Side-chain replacements in a minibinder against a bacterial SirA family protein

Target sequence: MSETFPEHWEFDDEFDGGEETCGRVIINLYTYLKPMPPGYRILLISKDPAAPYEFPAWCRMTGNALLDMSHPYYLVEYKPQLKKE

Starting binder, 92 residues: LSELIDLMLEFIDEVLEKEKYKDPDAFIRAHDRFDRERRERGLSMAPIYRKLGKGGEKYVDAITEVVQGGDPEKIKEYLEELRRKLREAKAS

Binder helix 2 lay against target Glu19, Thr21 and Arg24, and helix 3 against target Pro49, Ala50, Tyr53 and Glu54. Helix 4 covered a largely hydrophobic patch of target Ile27, Tyr30, Ala57, Trp58 and Met61, bordered by Arg60. All structures and outcomes here were computed, and none was measured. Each variant was made from the best design so far, called the template, and compared with it.

The first variant changed His31 to Phe, Arg39 to Lys, Asp61 to Phe and Thr64 to Val. On the target, the histidine had grazed Gly23 and Ile27, the arginine had met Glu19 and Thr21, the aspartate Arg60 and Met61, and the threonine Trp58 and Met61. Predicted verdict: improved binder, and the new template. Phe31 settled against target Gly23 and Ile27, while Phe61 and Val64 rested on target Met61. Added hydrophobic burial probably outweighed the lost salt bridge to target Arg60, though no replacement was isolated.

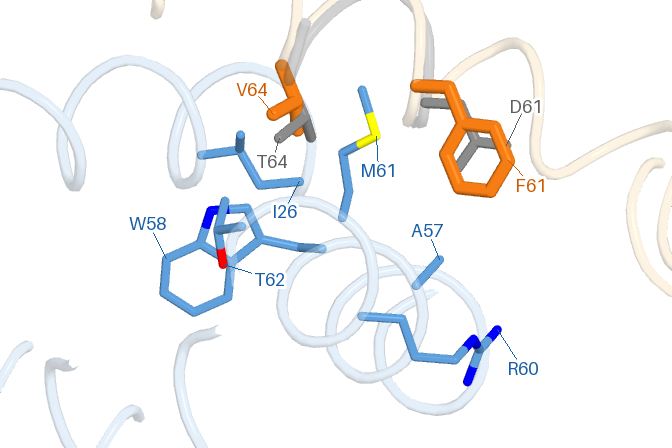
Thr64 to Val and Asp61 to Phe (old side chains gray, new orange) beside target Ile26, Ala57, Trp58, Arg60, Met61 and Thr62 (blue). Here and below, any dashes link polar atoms that lie close in one sampled model; the text counts only contacts that most of the models share.

Next came Asp32 to Gly, Ala46 to Val, Phe61 to Met and Val67 to Tyr. The old residues had touched, respectively, target Arg24, Pro49, Met61, and both Ile27 and Tyr30. The set appeared detrimental to modelled binding. Val46 and Tyr67 gained contacts, but Gly32 gave up the salt bridge to target Arg24, and binder Glu65 and Tyr78 left target Met61. Those losses may have contributed, as may glycine's tendency to loosen a helix.

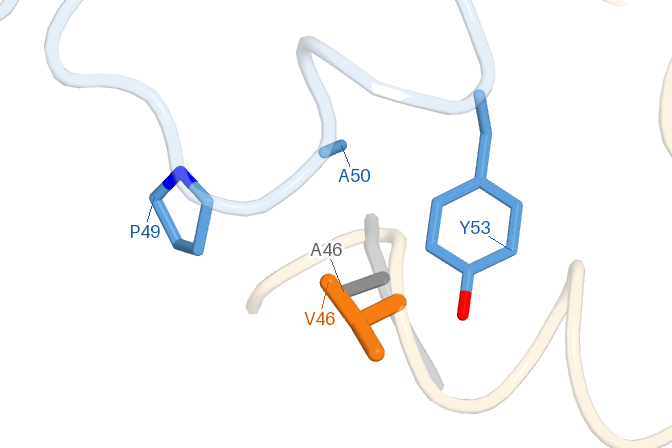
Ala46 to Val beside target Pro49, Ala50 and Tyr53.

Ala46 to Phe, Tyr49 to Trp, Arg50 to Leu and Ile63 to Tyr followed. Tyr49 had lain against target Ala50 and Tyr53 and hydrogen-bonded to Glu54, while the others had met target Pro49, Tyr53 (faintly) and Ile27. One would expect this variant to bind far more weakly than the template. Trp49 kept the hydrogen bond and Tyr63 added another to target Glu54, yet several packing contacts disappeared. Three enlarged side chains may have spoiled the fit.

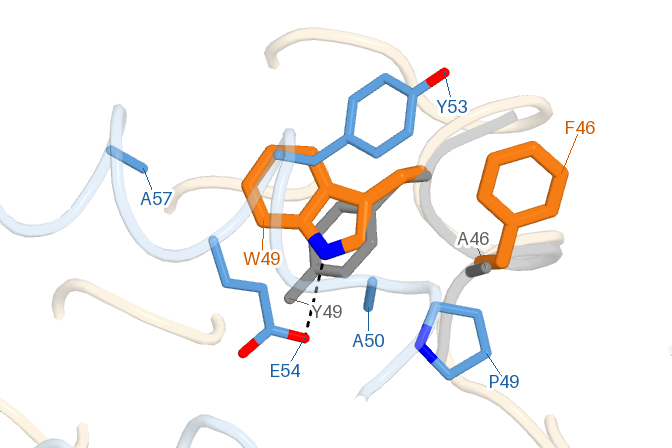
Tyr49 to Trp and Ala46 to Phe beside target Pro49, Ala50, Tyr53, Glu54 and Ala57.

Another variant combined Ile28 to Arg, Ala46 to Gly, Arg50 to Glu and Phe61 to Tyr. Ile28 and Arg50 had brushed target Arg24 and Tyr53, while Ala46 and Phe61 had rested on target Pro49 and Met61. The combination was expected to lower affinity. Tyr61 reached target Ala57, but Arg28 found no steady partner and Gly46 lost target Pro49. A glycine in helix 3 plausibly cost both packing and rigidity.

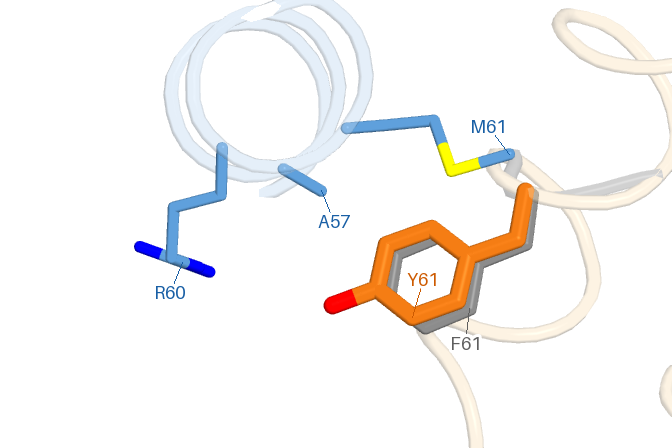
Phe61 to Tyr beside target Ala57, Arg60 and Met61.

Ile28 to Leu, Lys39 to Ala, Ser44 to Gln and Tyr49 to Asp came together. Lys39 had hydrogen-bonded to the target's Glu19 backbone and Tyr49 to its Glu54, while the other two had only skimmed the surface. The variant showed much poorer predicted binding. The binder shifted, and Asp49 formed a salt bridge with target Arg60. A short acid was probably a poor substitute for a ring beside the acidic target Glu54.

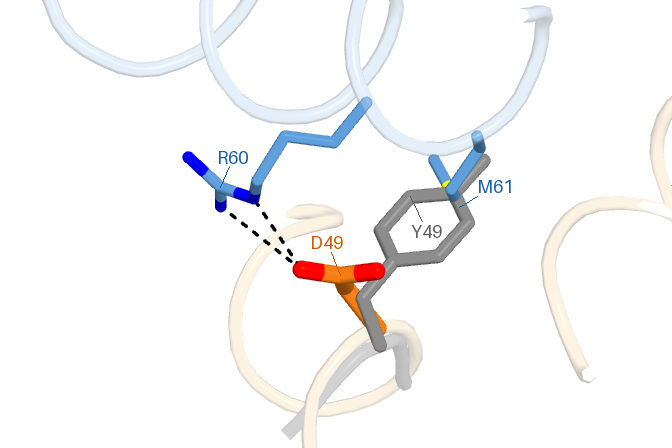
Tyr49 to Asp beside target Arg60 and Met61, with the old binder laid onto the new pose.

The next replacements were Arg38 to Ile, Ala46 to Glu, Ile48 to Leu and Phe61 to Lys. Ile48 had lacked a steady partner, and the others had touched target Thr21, Pro49 and Met61. My guess from the model was that binding was about unchanged, and the template stayed. Ile38 drew back from target Thr21, Glu46 spread onto target Ala50 and Tyr53, and Lys61 still lay on target Met61. The lysine's hydrocarbon stem may have stood in for the ring.

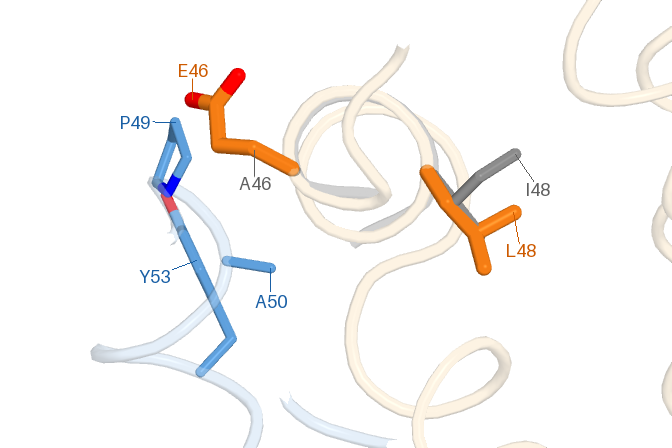
Ala46 to Glu and Ile48 to Leu with target Pro49, Ala50 and Tyr53.

Asp32 to Leu, Glu57 to Asp, Val60 to Ala and Val67 to Asp were then tried. The original acids had paired with target Arg24 and Arg60. Val60 had sat on target Glu54, Ala57 and Trp58, and Val67 on target Ile27 and Tyr30. Predicted verdict: severely impaired binder. It could not be placed reliably, so no new contacts could be read. Removing a salt bridge, shrinking a central side chain and putting charge on a hydrophobic patch could each have contributed.

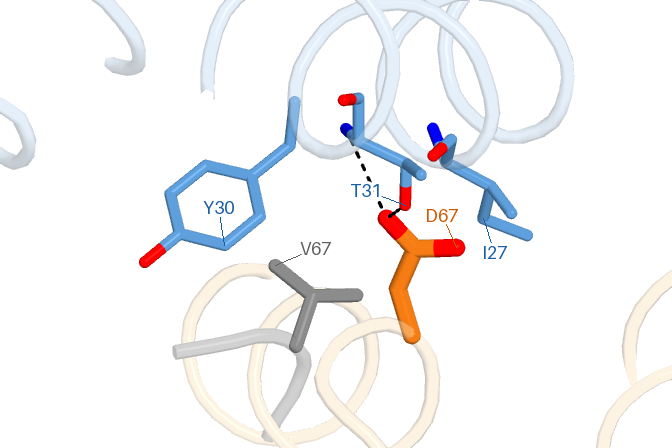
Val67 to Asp with target Ile27, Tyr30 and Thr31.

Met8 to Ala and Ile12 to Val, both away from the interface, accompanied Phe31 to His and Arg38 to Ile. Phe31 had covered target Gly23 and Ile27, and Arg38 target Thr21. These replacements appeared detrimental to computed binding. His31 kept target Gly23 but lost Ile27, and Ile38 had no lasting contact. The more polar ring may have suited that surface less well, and the smaller helix 1 residues may have loosened the binder's fold.

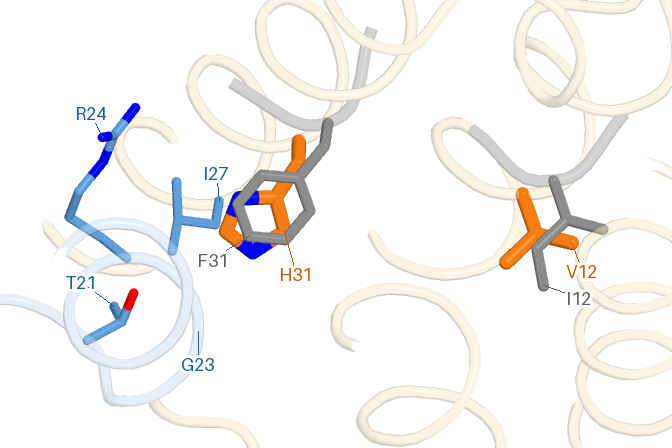
Phe31 to His and Ile12 to Val with target Thr21, Gly23, Arg24 and Ile27.

Arg38 to Gln and Ala46 to Pro altered residues that had rested on target Thr21 and Pro49. One would expect this variant to bind about as tightly as the template, which was retained. Gln38 only grazed target Thr21, while Pro46 touched target Pro49, Ala50 and Tyr53. Proline was probably tolerated because it sat near the start of helix 3, where its missing backbone hydrogen matters little.

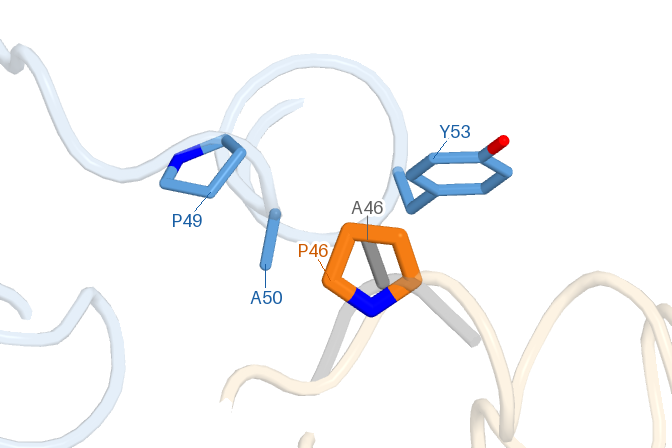
Ala46 to Pro beside target Pro49, Ala50 and Tyr53.

Tyr49 to His was paired with Val60 to Arg. Both old residues had touched target Glu54, with the valine also against target Ala57 and Trp58. The pair was expected to lower affinity sharply. No dependable bound arrangement emerged to explain this. A long, charged arginine probably fitted badly in the valine's place, and histidine may have lacked the tyrosine's reach.

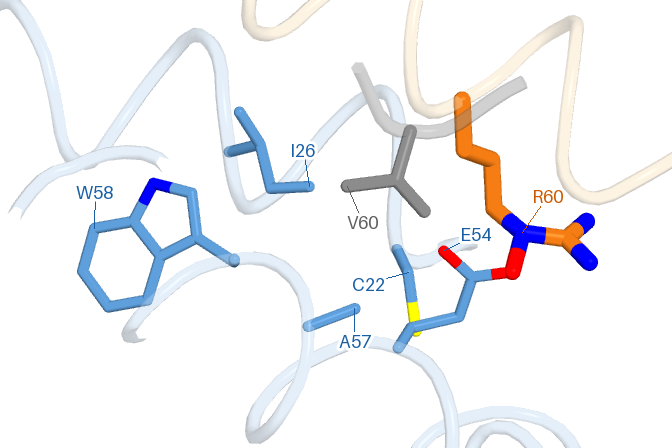
Val60 to Arg with target Cys22, Ile26, Glu54, Ala57 and Trp58.

The following variant carried Phe31 to Val, Asp32 to Tyr, Lys39 to Arg and Val60 to Phe. The first three had lined the target from Glu19 to Ile27, and Val60 had faced target Glu54, Ala57 and Trp58. It showed poorer modelled binding. Phe60 extended to target Cys22, Gly23 and Ile26, but Val31 lost contact and Tyr32 lay against target Arg24 without pairing its charge. The larger ring apparently did not make up for the losses on helix 2.

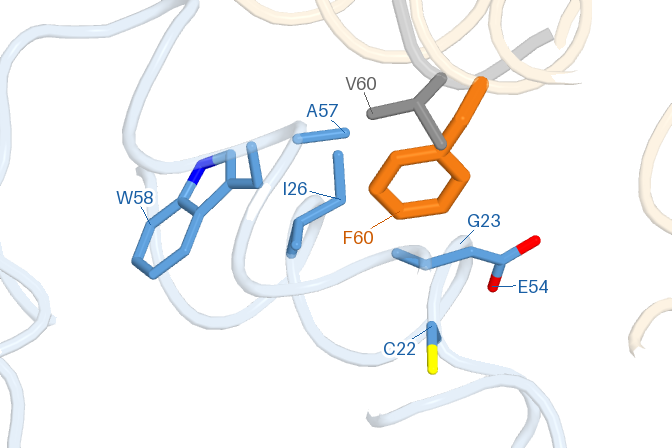
Val60 to Phe beside target Cys22, Gly23, Ile26, Glu54, Ala57 and Trp58.

Then came Ser44 to Asn, Ile63 to Leu, Val64 to His and Val67 to Phe. Ser44 had skimmed the target's Pro49 loop, and the others had covered target Ile27, Met61 and Tyr30. My reading of the prediction was that binding weakened greatly. His64 hydrogen-bonded to target Trp58 and Phe67 kept the valine's partners, but Leu63 lost target Ile27, and Val60 lost target Ala57. Bulkier residues may have kept helix 4 from seating closely.

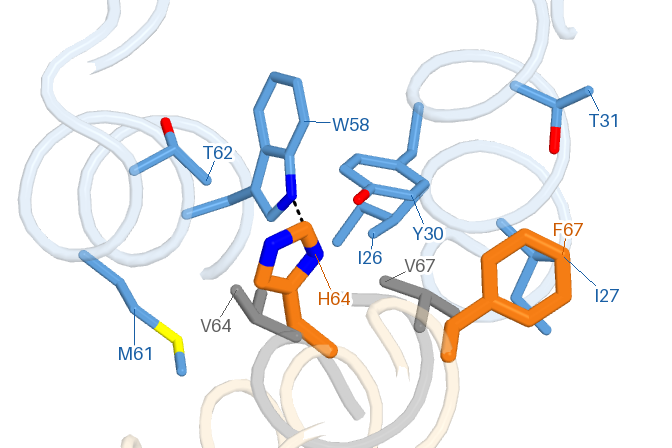
Val64 to His and Val67 to Phe beside target Ile27, Tyr30, Trp58, Met61 and Thr62.

Phe31 to Met, Glu37 to Lys, Glu65 to Leu and Arg87 to Lys formed the next set. Phe31 had touched target Gly23 and Ile27, Glu65 had touched target Met61, and the others had no regular partners. Predicted verdict: equivalent binder, not carried forward. Met31 kept only target Gly23, binder Ile28 picked up target Ile27, and Leu65 lay on target Met61. Small gains and losses may have cancelled.

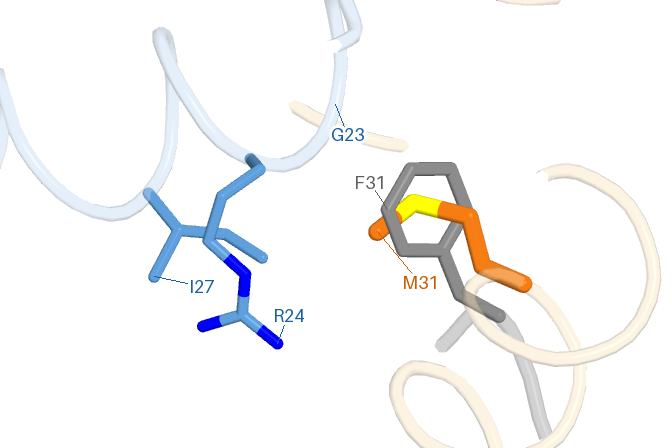
Phe31 to Met beside target Gly23, Arg24 and Ile27.

Asp32 to Glu and Tyr49 to Ala changed the partner of target Arg24 and the ring that had covered target Ala50, Tyr53 and Glu54. The pair appeared detrimental to predicted binding. Glu32 preserved the salt bridge, whereas Ala49 reached only target Tyr53. Losing the tyrosine's packing and hydrogen bond was the likelier cause.

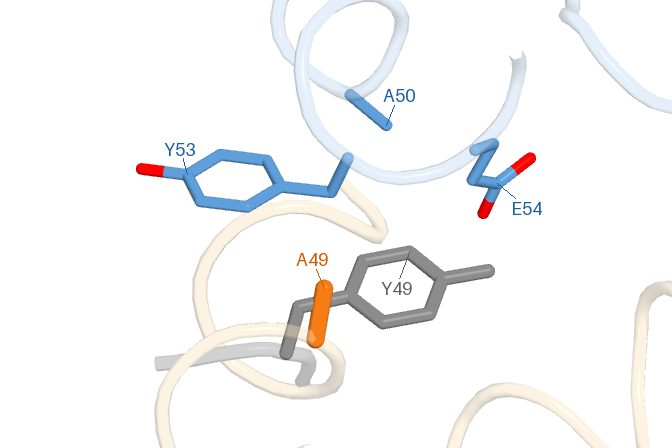
Tyr49 to Ala beside target Ala50, Tyr53 and Glu54.

Glu65 to Leu and Gln68 to Glu replaced helix 4 residues that had lain on target Met61 and Tyr30. One would expect this variant to bind more tightly, and it became the template. Both contacts persisted, and binder Phe61 gained target Ala57. Leucine plausibly suited the methionine better, and Glu68 may have felt the charge of target Lys83, though no salt bridge appeared. Leu65 had also featured in an equivalent variant, so neither replacement could be credited alone.

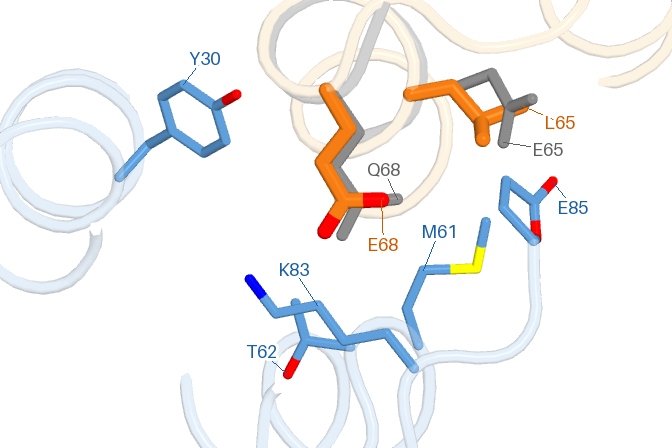
Gln68 to Glu and Glu65 to Leu with target Tyr30, Met61, Thr62, Lys83 and Glu85.

Ile12 to Ser and Arg38 to Ile were made on that template. Ile12 had lain outside the interface, and Arg38 against target Thr21. The pair was expected to lower affinity greatly, and the model gave no trustworthy placement from which to read contacts. Since Ile38 had been tolerated in one earlier variant, suspicion fell on polar Ser12, which may have destabilized the binder's core.

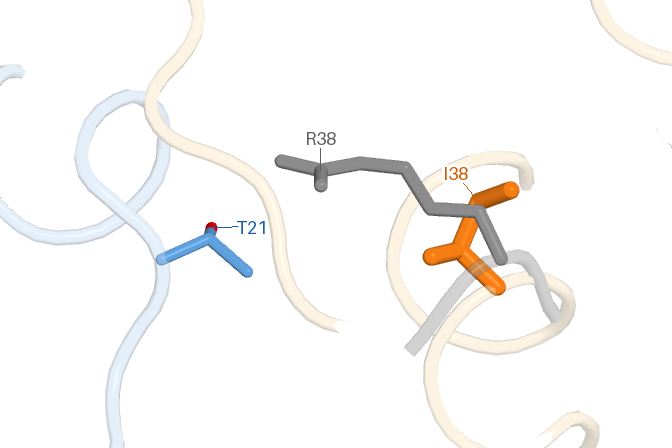
Arg38 to Ile beside target Thr21, with the variant laid onto the earlier design's pose.

The best design overall carried His31 to Phe, Arg39 to Lys, Asp61 to Phe, Thr64 to Val, Glu65 to Leu and Gln68 to Glu. It was predicted to bind far better than the starting binder, with a confidently modelled interface.

Final binder: LSELIDLMLEFIDEVLEKEKYKDPDAFIRAFDRFDRERKERGLSMAPIYRKLGKGGEKYVFAIVLVVEGGDPEKIKEYLEELRRKLREAKAS

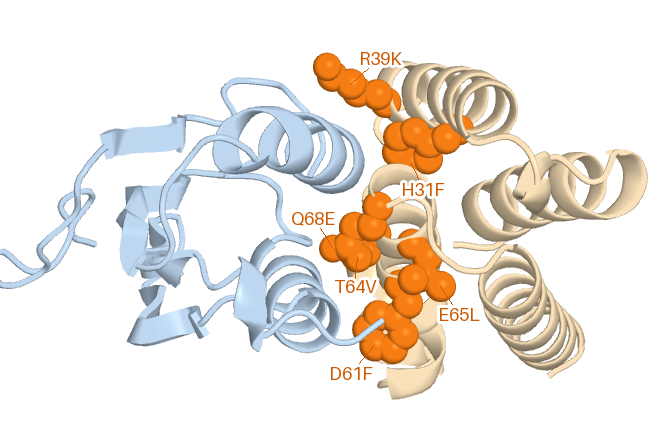
The final complex, with the target pale blue, the binder pale orange and side chains that differ from the start as orange spheres.

The predictions favored a hydrophobic face on binder helix 4, with compact Val60, Ile63, Val64 and Val67 over target Ile27, Tyr30, Ala57, Trp58 and Met61. Binder Phe61, Leu65 and Tyr78 gathered around target Met61, Glu68 lay on target Tyr30, and a large nonpolar residue at binder position 31 covered target Gly23. The favored polar anchors were Tyr49 against target Glu54, acids at binder positions 32 and 57 facing target Arg24 and Arg60, and Asp35 and Lys39 hydrogen-bonding to target Thr21 and the Glu19 backbone. Binder positions 38, 46 and 61 accepted some variety.

Because replacements came in groups, the cautions remained inferences. The predictions disfavored replacing binder Tyr49, putting charge or bulk at positions 60, 64 and 67, removing the acid at 32, introducing helical glycines and trimming Ile12. Extra contacts from a larger side chain tended not to help when its neighbors lost theirs.